# Side-chain choices in a minibinder against a putative monodehydroascorbate reductase

The target is a putative monodehydroascorbate reductase (NADH) from flowering plants, and the chain shown may be one domain of it.

Target sequence: MEVQVDEEPVEKSRVVKVDSLEAWDLSVTEATNQGSPIVVHFTASWCMPSVAMNPFFEELASSYPDVQFLTVDVDEVQEVATRLDIKAMPTFLVMKEGAQVDKVVGANPEEIRKRIDGSVQSIRISLA

The binder is a 64-residue helical miniprotein, starting from this sequence: SAEAARLREARRKLREFLRQSGETLRGMKRAGKPSYAIRIDYIEYAREEAPILLAILERRLAAL

Co-folded model of the target and the binder:
Amino acid sequence: MEVQVDEEPVEKSRVVKVDSLEAWDLSVTEATNQGSPIVVHFTASWCMPSVAMNPFFEELASSYPDVQFLTVDVDEVQEVATRLDIKAMPTFLVMKEGAQVDKVVGANPEEIRKRIDGSVQSIRISLA
Amino acid sequence: SAEAARLREARRKLREFLRQSGETLRGMKRAGKPSYAIRIDYIEYAREEAPILLAILERRLAAL
């Protein structure tokens, strides 16, 4: 009798969901130790403009394998949203070494990409 | 096409969000609980962004 082998997942999303303050603090510490920037999508399940941006965010994450991409549900992890003064939905945050580099509000994929690309490239140049 | 179908579904969901969230927002404001303040702010901002994204989707659909 052969045991069936479950197939490995074909691909994993590069976007990591942060579901606690502890997970958030760990993610920031790990990225800081690695010298990696962080890009965060602040979302909520009821917020269709934010949810509609999910495929775009996945695509953006694929473009930057050396950047940590996180999603935070503001209802699930209210302390993070409060700590970072998140007042609007959707919000995208760029961080380096625990500090905010840019905060972008809106649901326009092309404008969000342009702003994030600029911020990440600026960080990369400053590290050189 | 599959892209057009995805865009029409997103449009439908965004329109539904605007209707449902309007009712939710009115209810929360009527109740007046201080604990709702952050959620009210989030809903109001999301409602400002939904029409912008709808306009983008409409342009994309018209271009297909």

Much of the target site lies in loops. It includes a largely hydrophobic stretch from W46 to P49, the acidic D75, and segments around M89 and A107. Binder helix 1 meets the hydrophobic stretch, while helix 2 runs from target W46 past A88 to N108.

All structures and changes in binding described here are computed predictions, with no measurement to confirm them.

## D41→Y

What happens when an aspartate on binder helix 2 becomes tyrosine?

The candidate is a poorer predicted binder, so the start remains the working design. Binder D41 only grazes target K87, and the variant has no reliable pose. Losing a negative charge near that lysine may matter, but so faint a contact explains little.

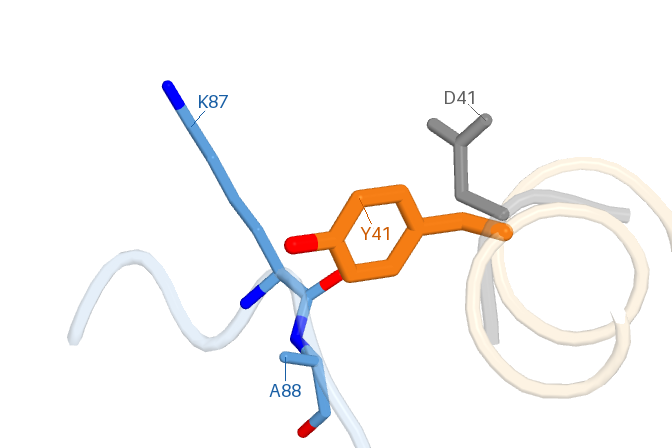
D41→Y overlaid on the working design's pose near target K87 and A88, with the old side chain gray, the new one orange and target residues blue. Dashes in these pictures mark polar contacts in a single prediction; the discussion ignores those that don't recur across predictions.

## A46→F

How does phenylalanine compare with alanine at position 46 of helix 2?

It gives a poorer predicted binder and is dropped. Binder A46 lightly brushes target W46, C47, P49 and M89. The variant cannot be placed with confidence, but those close neighbors suggest too little room for a ring.

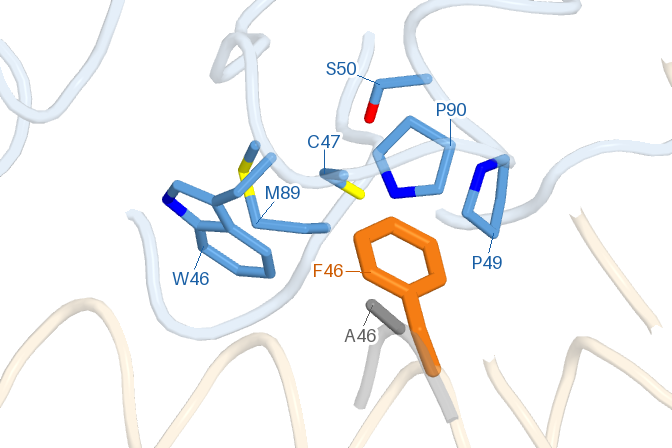
A46→F overlaid on the working design's pose beside target W46, C47, P49 and M89.

## Y45→W

What follows from exchanging tyrosine for tryptophan at position 45 of helix 2?

The result is a poorer predicted binder, and the working design stands. Binder Y45 rests against target A88, whereas the tryptophan's placement is uncertain. Its fused rings may be too bulky for this surface.

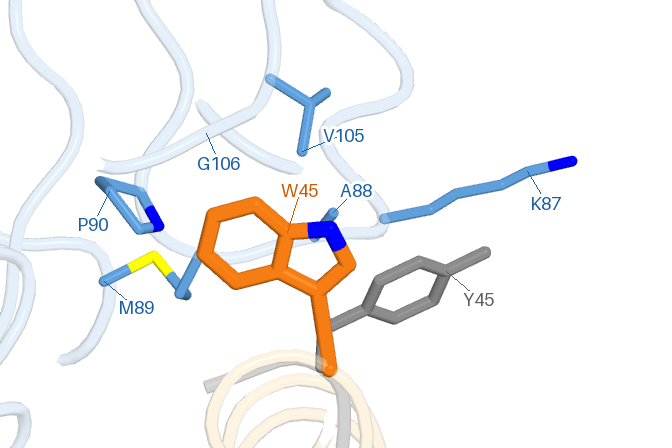
Y45→W overlaid on the working design's pose near target A88, M89, V105 and G106.

## E49→D

Does shortening this helix 2 glutamate to aspartate help or hurt?

It makes a poorer predicted binder and is set aside. Binder E49 lies against target G106 and hydrogen-bonds to the backbone of A107. No dependable pose emerges for aspartate, which keeps the charge but may fall short of that backbone.

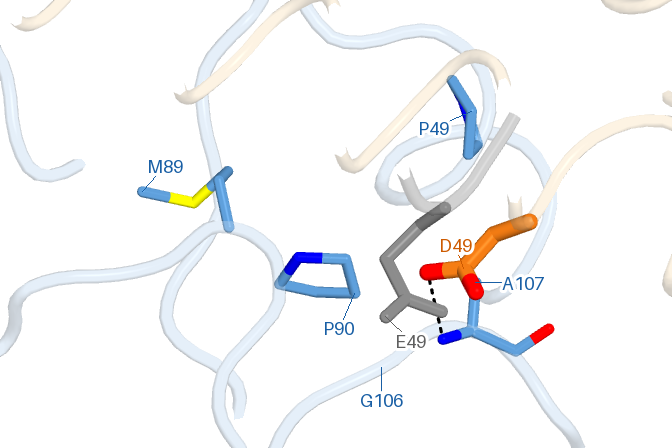
E49→D with target P49, G106 and A107.

## R39→F

How does the design fare with phenylalanine replacing this helix 2 arginine?

It becomes a poorer predicted binder, so arginine stays. Binder R39 packs against target W46 and forms a salt bridge with D75. The variant's contacts are unresolved. A phenyl ring could pack against tryptophan but cannot pair with an acid, which probably accounts for the loss.

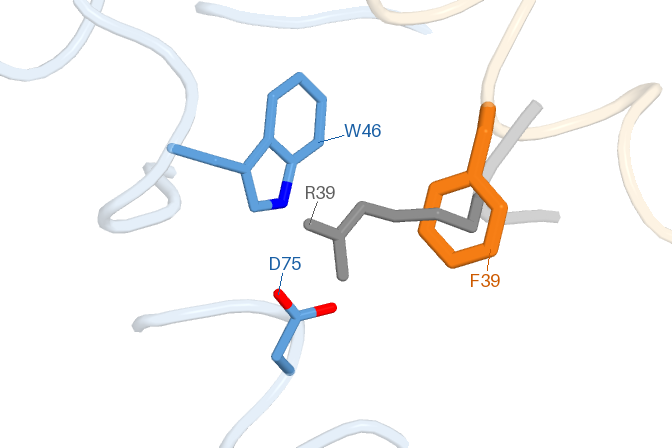
R39→F with target W46 and D75.

## F17→L

What does leucine do in place of phenylalanine on helix 1?

A poorer predicted binder results, and the edit is discarded. Binder F17 spans target W46, M48 and P49. The variant lacks a trustworthy pose, but a smaller, branched side chain plausibly covers this nonpolar patch less well.

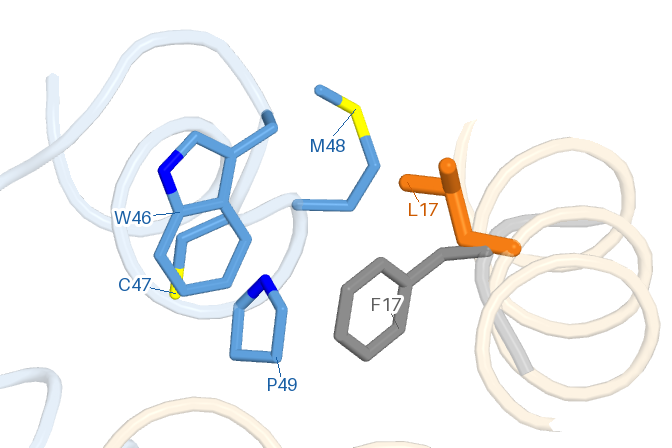
F17→L overlaid on the working design's pose beside target W46, M48 and P49.

## L14→P

What is the effect of proline at position 14 of helix 1?

This candidate is a poorer predicted binder and is not kept. Binder L14 contacts target M48 and P49, while the proline variant has no convincing placement. Proline lacks the backbone NH used in helical hydrogen bonding, so it may distort the helix as well as remove leucine's packing.

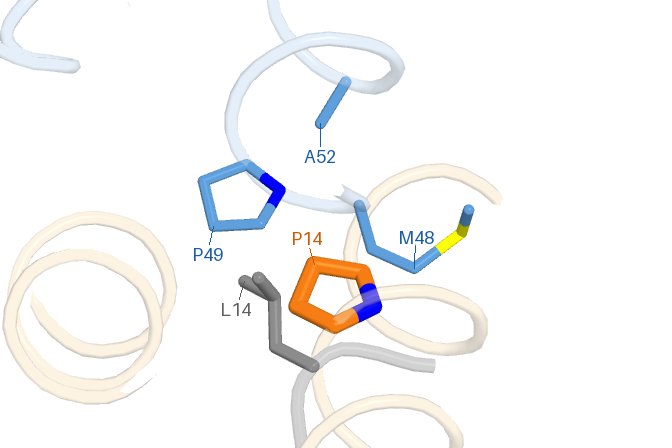
L14→P with target M48, P49 and A52.

## L14→F

How does phenylalanine fare at the same position?

It yields a poorer predicted binder, leaving leucine in place. Whether the ring preserves leucine's contacts with target M48 and P49 is unclear, since the pose is unreliable. Both side chains are hydrophobic, which suggests that shape matters here.

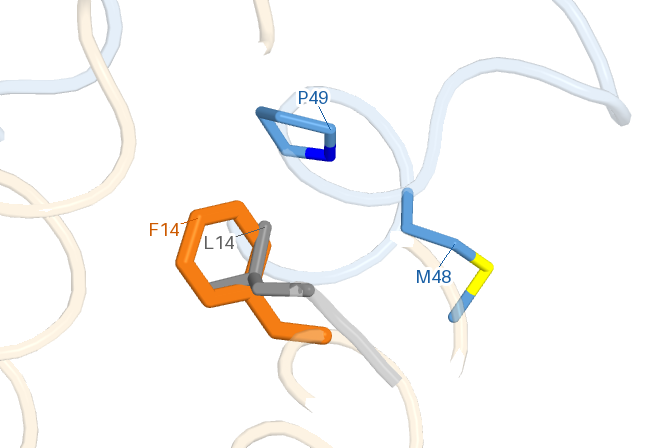
L14→F with target M48 and P49.

## I56→E

What comes of replacing this helix 2 isoleucine with glutamate?

The variant is a poorer predicted binder and goes no further. Binder I56 leans on target N108, and the glutamate cannot be located confidently. Trading nonpolar packing for a charge that prefers water is a plausible cost.

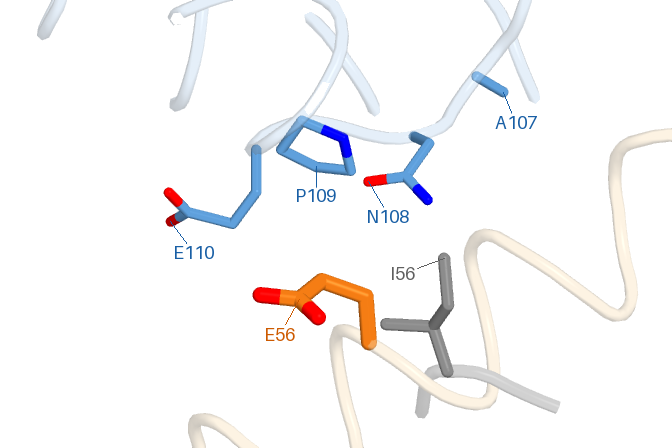
I56→E with target N108, P109 and E110.

## F17→R

How does arginine compare with phenylalanine at position 17 of helix 1?

Arginine makes a poorer predicted binder, so the working design is unchanged. No reliable pose shows what replaces the ring's contacts with target W46, M48 and P49. A flexible, charged side chain probably suits that hydrophobic patch badly.

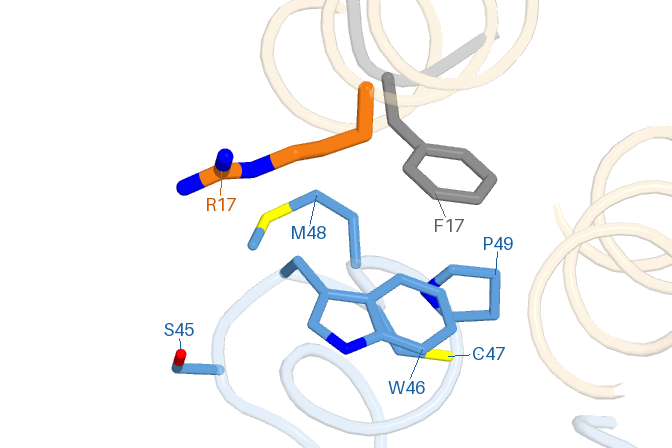
F17→R overlaid on the working design's pose near target W46, M48 and P49.

## E49→Q

What happens when the glutamate at position 49 of helix 2 becomes glutamine?

The candidate is a better predicted binder and becomes the working design. Binder Q49 keeps the hydrogen bond to the target A107 backbone, and its packing shifts from G106 to P49 and A107. Elsewhere, binder Y45 gains target M89 and V105, while binder Y42 loses target V74.

Glutamine retains the reach that aspartate lacks, sheds the charge and can donate hydrogen bonds. A neutral amide is likely easier to bury against this uncharged surface.

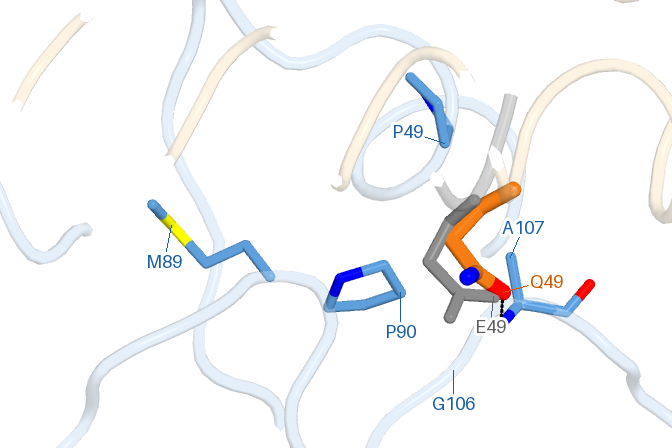
E49→Q with target P49, G106 and A107.

## Y45→F

Does removing the hydroxyl from this helix 2 tyrosine help or hurt?

It produces a better predicted binder, and F45 joins Q49 in the working design. The ring keeps tyrosine's contacts with target A88, M89 and V105 and adds G106. Without the polar hydroxyl, and without tryptophan's bulk, it may settle more closely onto this nonpolar surface.

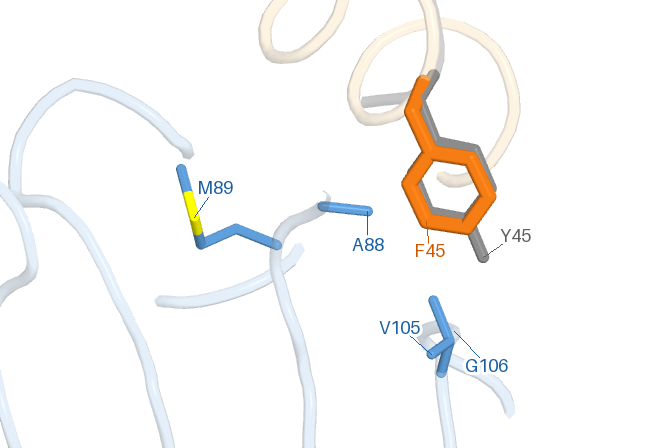
Y45→F with target A88, M89, V105 and G106.

## Y42→Q

What does glutamine do in place of tyrosine at position 42 of helix 2?

A far better predicted binder results, and the edit is carried forward. Binder Y42 touches target W46, K87 and M89, whereas Q42 keeps only W46 and M89. These contacts do not explain the large gain. One possibility is that the slimmer, more flexible side chain relieves crowding.

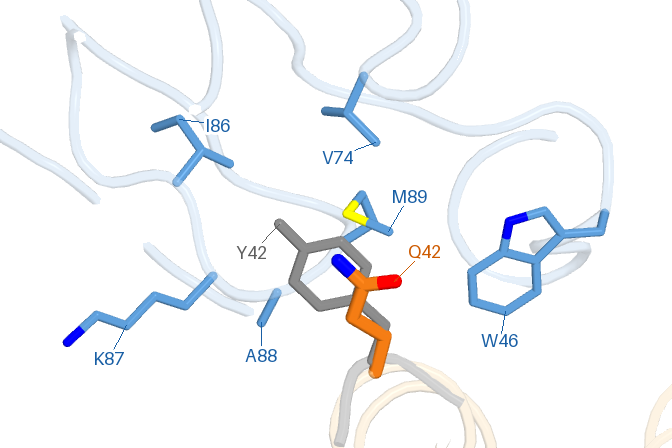
Y42→Q with target W46, K87 and M89.

## F17→Y

What follows from adding a hydroxyl to the phenylalanine on helix 1?

The candidate is a far poorer predicted binder, so F17 stays. Tyrosine holds on to target M48 and P49 but loses W46. Binder Q42 also loses target M89, although binder R60 gains target F56. The hydroxyl may be hard to accommodate and so shift the ring. Together with leucine and arginine, this suggests that the patch favors a side chain both aromatic and nonpolar.

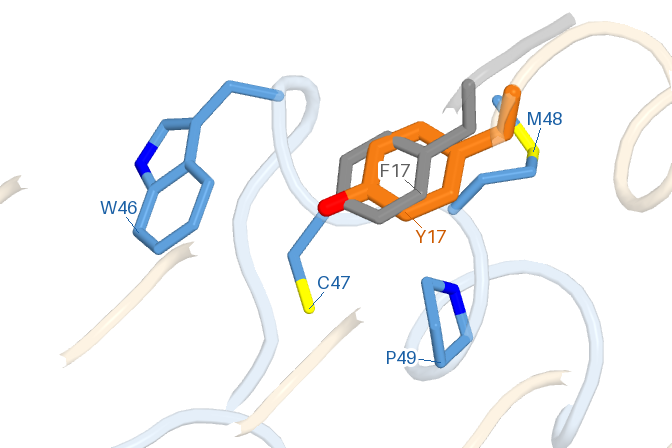
F17→Y with target W46, M48 and P49.

## F45→L

How does leucine compare with phenylalanine at position 45 of helix 2?

Leucine gives a far poorer predicted binder and is dropped. Binder F45 covers target A88, M89, V105 and G106, but L45 merely skims A88. New contacts from binder I56 to target N108 and binder R60 to target F56 apparently do not compensate. This surface seems to need the breadth of a phenyl ring.

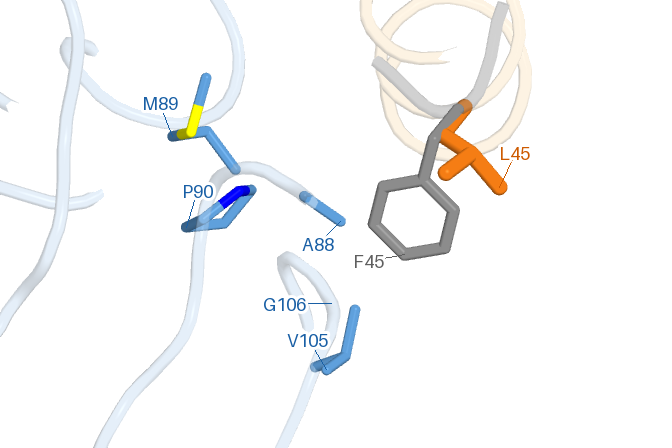
F45→L with target A88, M89, V105 and G106.

## A46→G

What is the effect of trimming this helix 2 alanine to glycine?

The variant is a far poorer predicted binder, and alanine is retained. In the working design, binder A46 sits against target P49, which glycine hardly reaches. Binder Q49 loses target P49, and binder L53 loses target A107. Binder A10 and L53 pick up target A52, while binder E3 approaches the like-charged target E59.

Losing the methyl group may leave a gap and loosen the helix. Since phenylalanine also fares worse, the space appears suited to alanine.

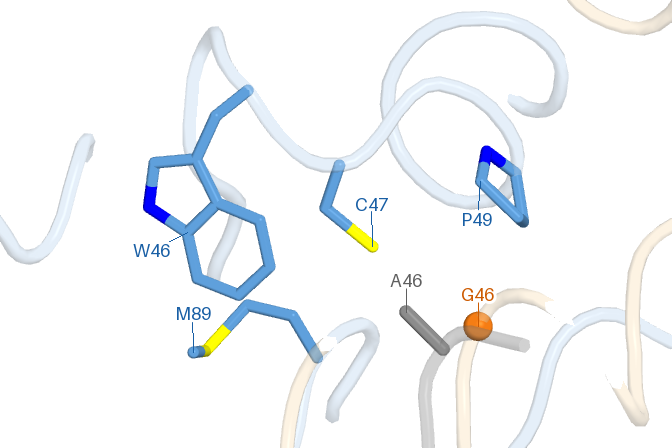
A46→G with target W46, C47, P49 and M89.

## E49→Q + Y45→F + Y42→Q

The best design overall carries these edits and is a far better predicted binder than the start, with a confidently modelled interface.

Final sequence: SAEAARLREARRKLREFLRQSGETLRGMKRAGKPSYAIRIDQIEFAREQAPILLAILERRLAAL

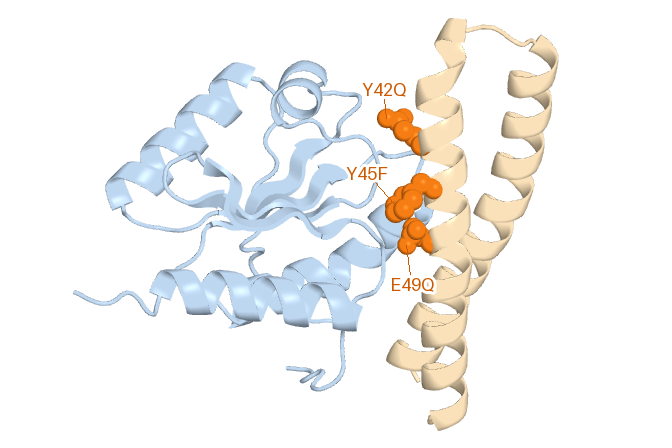
The whole final complex, with the target pale blue, the binder pale orange and the side chains that differ from the start as orange spheres.

## What this target wants from a binder

Against target W46, M48 and P49, the predictions favor closely fitting nonpolar side chains: phenylalanine at binder position 17, leucine at 14 and a small alanine at 46. Binder K13 and I43 add packing, though neither is varied. Arginine is favored at binder position 39, where it meets both target W46 and D75.

Elsewhere on helix 2, they favor glutamine at 42 against target W46 and M89, a plain phenyl ring at 45 over target A88, M89, V105 and G106, and a neutral amide at 49 that reaches the target A107 backbone. Hydrophobic binder residues I52, L53 and I56 extend the interface over target A107 to P109.

On the binder, the predictions argue against tyrosine at 17, 41, 42 or 45, leucine in place of either phenyl ring, and extra bulk at 14, 45 or 46. They also disfavor arginine at 17, acids at 49 or 56, loss of the salt bridge at 39, and the helix-weakening proline at 14 or glycine at 46.